The target was phenol 2-monooxygenase, stimulatory component DmpM.

Target sequence: MSSLVYIAFQDNDNARYVVEAIIQDNPHAVVQHHPAMIRIEAEKRLEIRRETVEENLGRAWDVQEMLVDVITIGGNVDEDDDRFVLEWKN

Starting minibinder sequence: MSEEEEEEEEREREEKEAARLLLGIMYIKRVLFRRLYKAGLISKKLYDLFEEQFFKDKKRFEETLQ

In silico complex, binder last:
């Protein structure tokens, strides 16, 4: 059975800081570039960490700010102030 | 003429189709963000960030479609 999770962003400067943070924290993820968008997918779990995004941006960043550039997601969402997680739970 | 010209035309066509799709999605998101903001469910900071990025992206996609 498929346990693939994914998230896609509009391909703009703001989104790229978030995408780079996801790549740093999820070495198992695969990045796909399409016209005007970036899709990131992984088996079972993707985690977006506030701290890593803040390091890349050089400023404070709320997890909710990523919604500005998100196109779509696949997976169950588990979110708090420090991270946004996509996963399939048993 | 050449394979290069055919590939450039197809790439341009694909770019325009993506721009049209994303503009549609962006307008739907704008309606939602505006309503969430008016209901007090998202901050002014988040709403302003969305609006700023919306107009930057809209301008870029409209240039692609010309």

Binding was never measured; all structures and outcomes here are computed predictions.

The first variant was I25V/D57A, and, put simply, it was predicted to stick less tightly than the starting design. Binder Ile25 had only grazed target Ile71, whereas binder Asp57 had hydrogen-bonded to target Gln10 and Asn12. An alanine side chain cannot make those bonds, a plausible cause, but the edits came together and the variant could not be placed reliably. The starting design remained the running best.

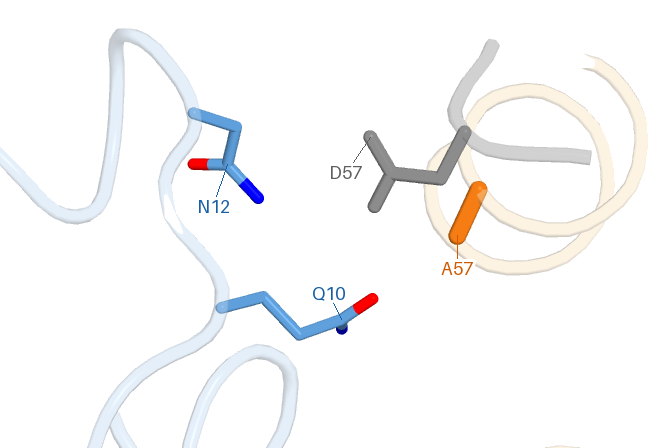
D57A beside target Gln10 and Asn12, with the old side chain gray, the new one orange and target residues blue. Each close-up shows one of several predicted models, with close polar atoms joined by dashes; the text counts only contacts that most of the models share.

With L21E/F33W introduced, predicted affinity rose. Binder position 21 made no lasting contact as either residue. Binder Phe33 had rested against target Leu67, and the larger tryptophan ring reached target Val68 too, while binder Asp57 gained packing against target Asn12. Covering more hydrophobic surface probably helped, although F33W was not tested alone. Both edits were carried forward.

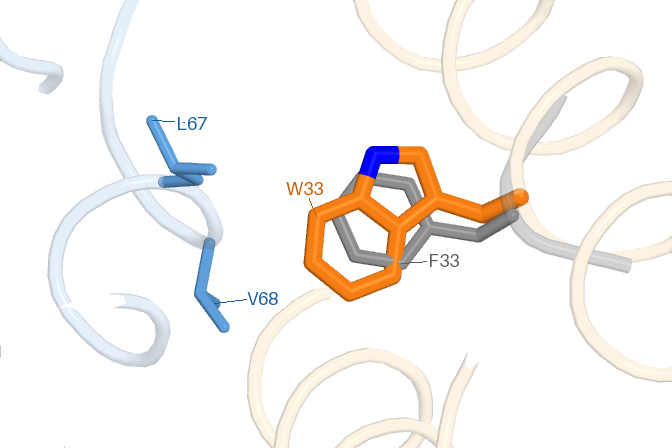
F33W with target Leu67 and Val68.

The L46K variant, modelled with the target, seemed a much weaker binder than the running best. Binder Leu46 had lain against target Gln64 and Glu65, and with lysine no dependable pose emerged. A positive charge near glutamate can look attractive, but polar side chains also have nonpolar stems, which leucine may have fitted better.

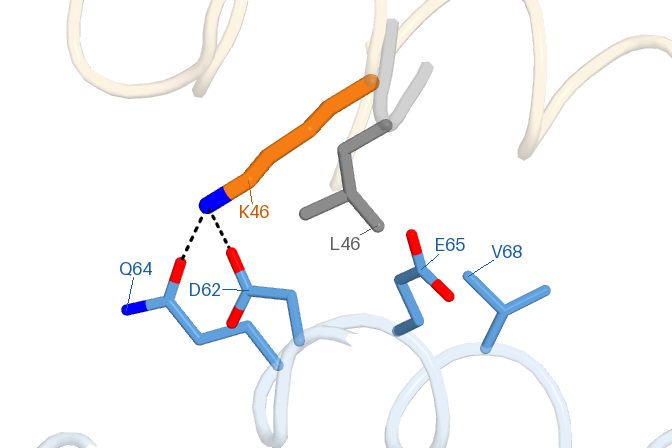
L46K with target Asp62, Gln64, Glu65 and Val68.

What was modelled next was L46I, and it appeared to impair binding severely. The packing against target Gln64 and Glu65 gave way to an uncertain pose. Isoleucine matches leucine in size and hydrophobicity but branches closer to the backbone, so shape seemed to matter here. Binder Leu46 stayed.

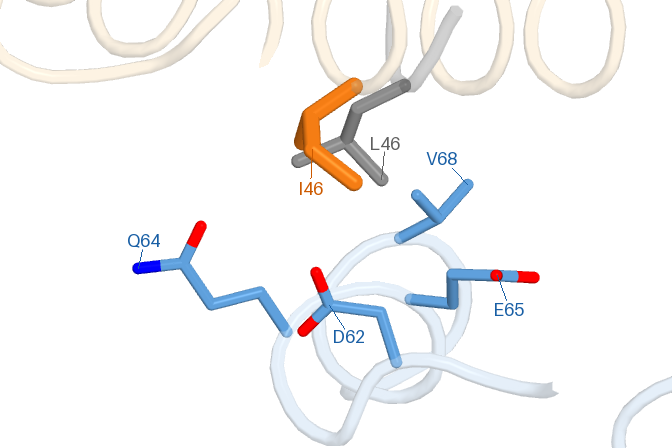
L46I with target Asp62, Gln64, Glu65 and Val68.

L49K/R60D made the binder stick far less tightly in the prediction, and was dropped. Binder Leu49 had leaned on target Glu65, and binder Arg60 had just brushed target Asp11 and Asn12. Lost packing or a new negative charge near target Asp11 could have been responsible, but the variant gave no trustworthy complex to inspect.

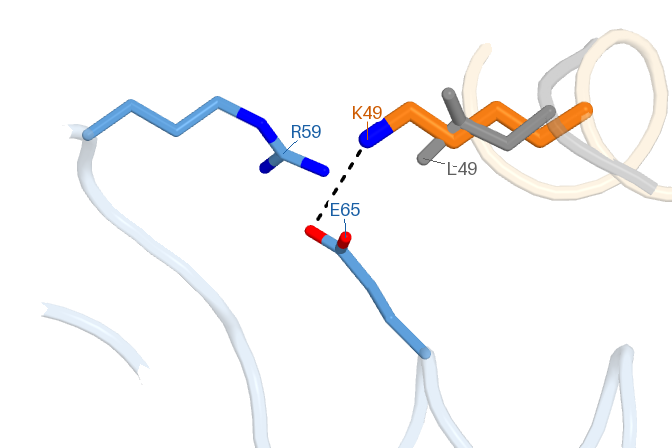
L49K with target Arg59 and Glu65.

With L22M in place, computed affinity rose. Binder Leu22 had contacted target Ala36 and Ile71; methionine kept both and added target Gln10, presumably because its flexible, unbranched chain reaches farther. That glutamine also gained a hydrogen bond from binder Lys29 and lost its packing with binder Met26, showing how one edit can rearrange its neighbours. L22M joined the running best.

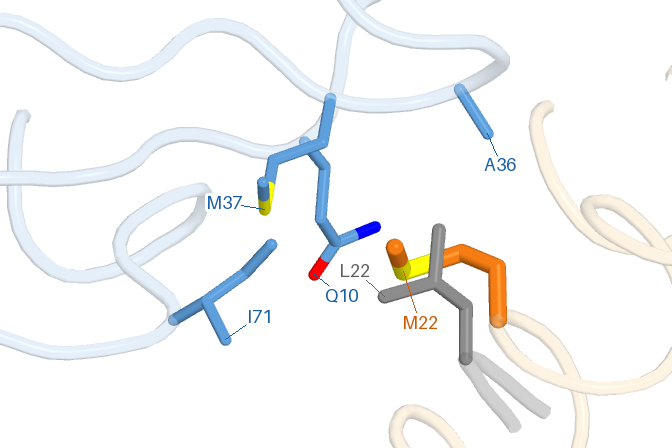
L22M with target Gln10, Ala36, Met37 and Ile71.

The modelled K45S/D57H variant seemed a far weaker binder and was set aside. Binder Lys45 had formed a salt bridge with target Asp62, which short, neutral serine cannot reproduce. Histidine put a ring where binder Asp57 had bonded to target Gln10 and Asn12. Either change might explain why no reliable pose was found.

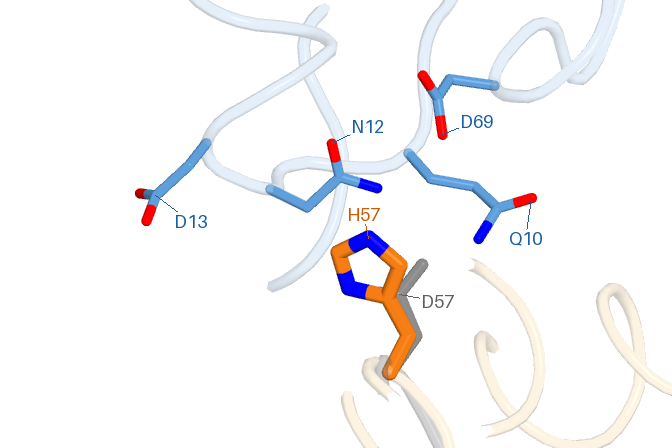
D57H, laid onto the earlier design's pose, with target Gln10, Asn12, Asp13 and Asp69.

Modelled next was F50I/Q53Y, which appeared to weaken binding greatly. Binder Phe50 and Gln53 had both pressed against target Val68, with Gln53 also meeting target Asn12. Removing one ring and adding another a helical turn away may have spoiled that fit, though the new arrangement was uncertain. Neither edit was kept.

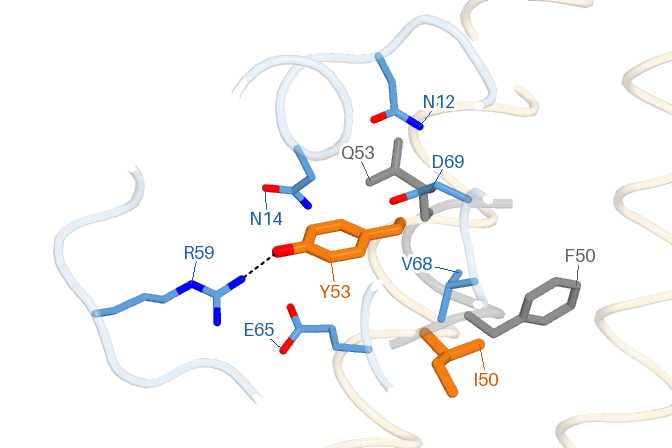
F50I/Q53Y with target residues including Asn12, Asn14, Glu65 and Val68.

Put simply, D57A/R60A was predicted to make the binder stick much less tightly. In the running best, binder Arg60 hydrogen-bonded to the backbone of target Asp11, between the two target residues held by binder Asp57. The alanines removed the groups making all these bonds, probably why the binder had no settled position. The pair was discarded.

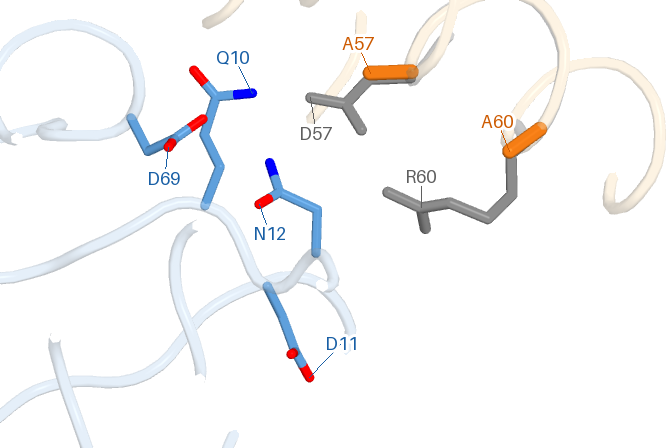
D57A/R60A, laid onto the earlier design's pose, with target Gln10, Asp11, Asn12 and Asp69.

With R35E/F61Y introduced, predicted affinity rose sharply. Binder position 35 had no consistent target contact before or after, and binder Tyr61 sat against target Ala36 as phenylalanine had. Target Gln10 regained packing with binder Met26 and lost its hydrogen bond to binder Lys29. These contacts did not explain so large a gain, and neither the charge reversal nor the added hydroxyl could be credited alone. Both edits entered the running best.

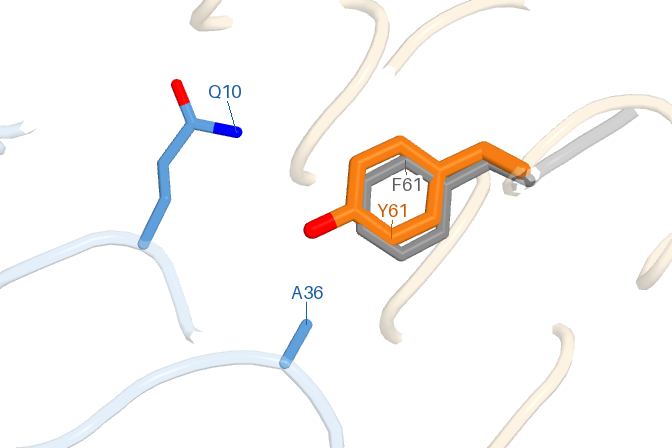
F61Y with target Gln10 and Ala36.

The L23I/D57N variant, modelled in the complex, seemed a much weaker binder and was not retained. Binder position 23 had no regular partner either way. Binder Asn57 only skimmed target Gln10, Asn12 and Asp69, losing aspartate's hydrogen bonds. Binder Met22 also lost target Gln10, while binder Leu49 picked up target Val68. Neutralising position 57 should ease repulsion from target Asp69, but the carboxylate's hydrogen bonds may have been worth more; an effect of L23I could not be excluded.

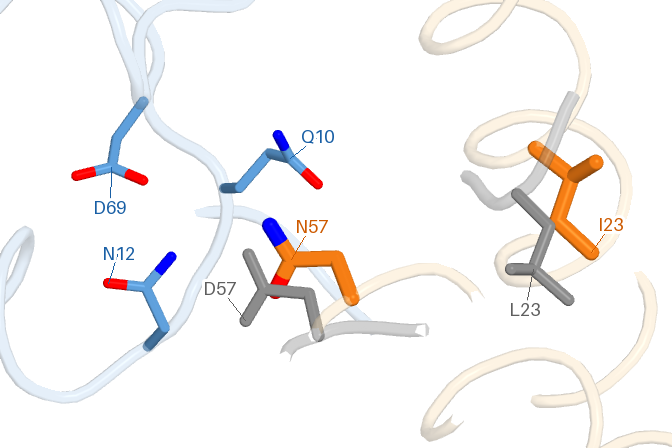
L23I/D57N with target Gln10, Asn12 and Asp69.

What was modelled here was W33I, and it appeared to impair binding. Binder Trp33 had covered target Leu67 and Val68, whereas isoleucine held no persistent contact. Hydrophobicity without reach was apparently insufficient, so tryptophan stayed.

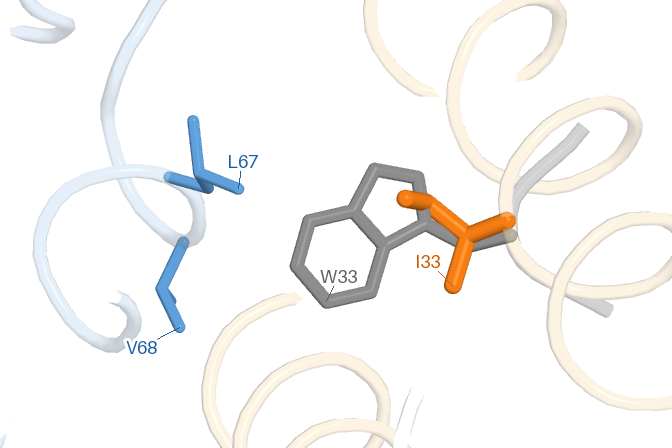
W33I with target Leu67 and Val68.

Q53F left the binder sticking far less tightly in the model. Phenylalanine kept the contact with target Val68 but exchanged target Asn12 for Asn14. A rigid, nonpolar ring may suit these polar surroundings less well than a flexible amide, which also fits the earlier variant containing Q53Y. Binder Gln53 was retained.

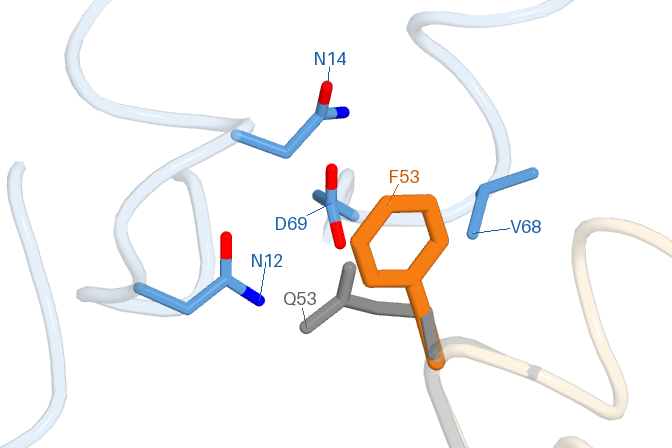
Q53F with target Asn12, Asn14, Val68 and Asp69.

With M22V/L46E introduced, computed affinity fell steeply, and the binder could not be positioned with confidence. Valine was probably too short to span target Gln10, Ala36 and Ile71 as methionine had. Glutamate replaced binder Leu46 with a negative charge where target Glu65 might repel it. The effects could not be separated, and neither edit was kept.

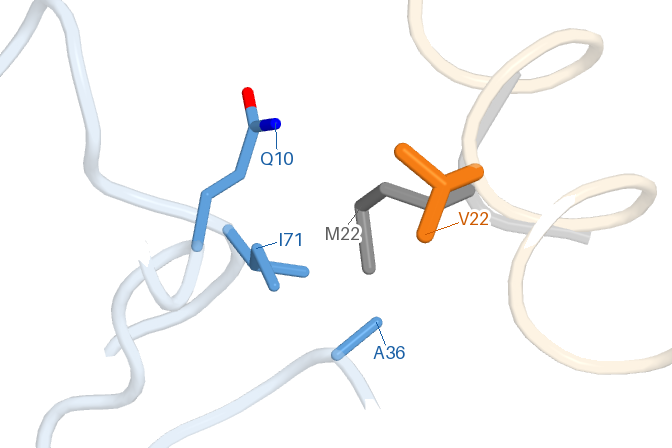
M22V, laid onto the earlier design's pose, with target Gln10, Ala36 and Ile71.

The L46A variant, as modelled, seemed a far weaker binder, again without a dependable pose. Alanine adds neither charge nor bulk, so losing leucine's packing against target Gln64 and Glu65 was the simplest explanation, and one consistent with every replacement tried there. The running best was unchanged.

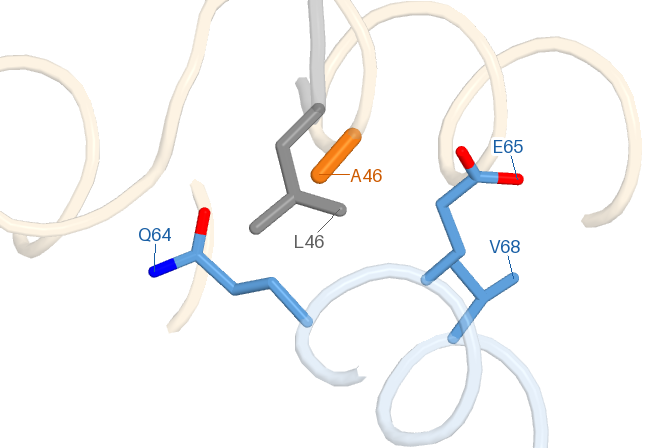
L46A with target Gln64, Glu65 and Val68.

When K45T/L49Y was modelled, it appeared to impair binding severely. Binder Tyr49 kept leucine's contact with target Glu65, and both it and binder Gln53 gained hydrogen bonds to target Asn14. However, binder Thr45 lost lysine's salt bridge to target Asp62, binder Met22 lost target Gln10 and Ala36, and binder Trp33 lost target Leu67. The new bonds seemingly could not repay those losses, and the pair was dropped.

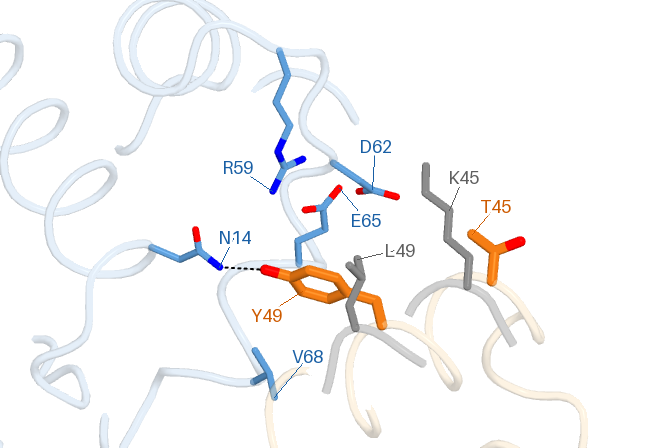
K45T/L49Y with target Asn14, Arg59, Asp62, Glu65 and Val68.

The overall best design carried L21E/L22M/F33W/R35E/F61Y. It was predicted to bind far better than the start, with a confidently modelled interface.

Final sequence: MSEEEEEEEEREREEKEAAREMLGIMYIKRVLWRELYKAGLISKKLYDLFEEQFFKDKKRYEETLQ

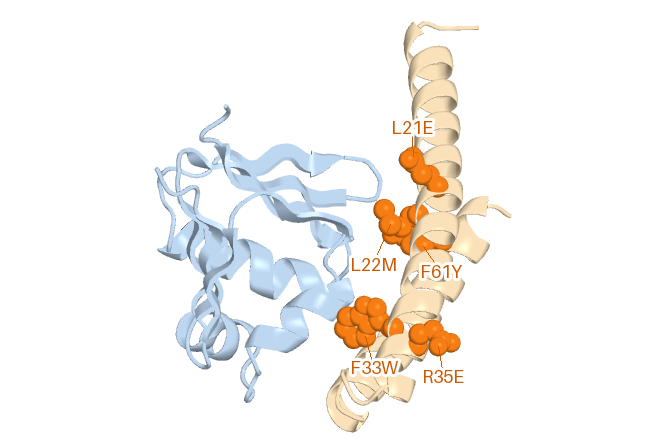
The whole final complex, with the target pale blue, the binder pale orange and side chains that differ from the start as orange spheres.

On the binder's first helix, the predictions favoured hydrophobic side chains with reach: Met22 across target Gln10, Ala36 and Ile71, and Trp33 over target Leu67 and Val68. Binder Lys29 hydrogen-bonded to the backbone of target Leu67, Val68 and Val70, while binder Ala18 and Met26 met target Pro35 and Gln10 respectively, though none of these binder positions was edited.

On the second helix, they favoured leucine specifically at 46, against target Gln64 and Glu65, and flexible, polar Gln53 beside target Asn12 and Val68. Paired edits gave less direct support for binder Lys45 opposite target Asp62, binder Leu49 and Phe50 against target Glu65 and Val68, binder Asp57 bonding to target Gln10 and Asn12, and binder Tyr61 on target Ala36.

The predictions argued against shorter side chains at binder positions 22 and 33, aromatic rings at 53, and changes to the shape or charge of Leu46. They also favoured keeping the charges of binder Lys45 and Asp57, even though the latter sat close to a like charge on the target.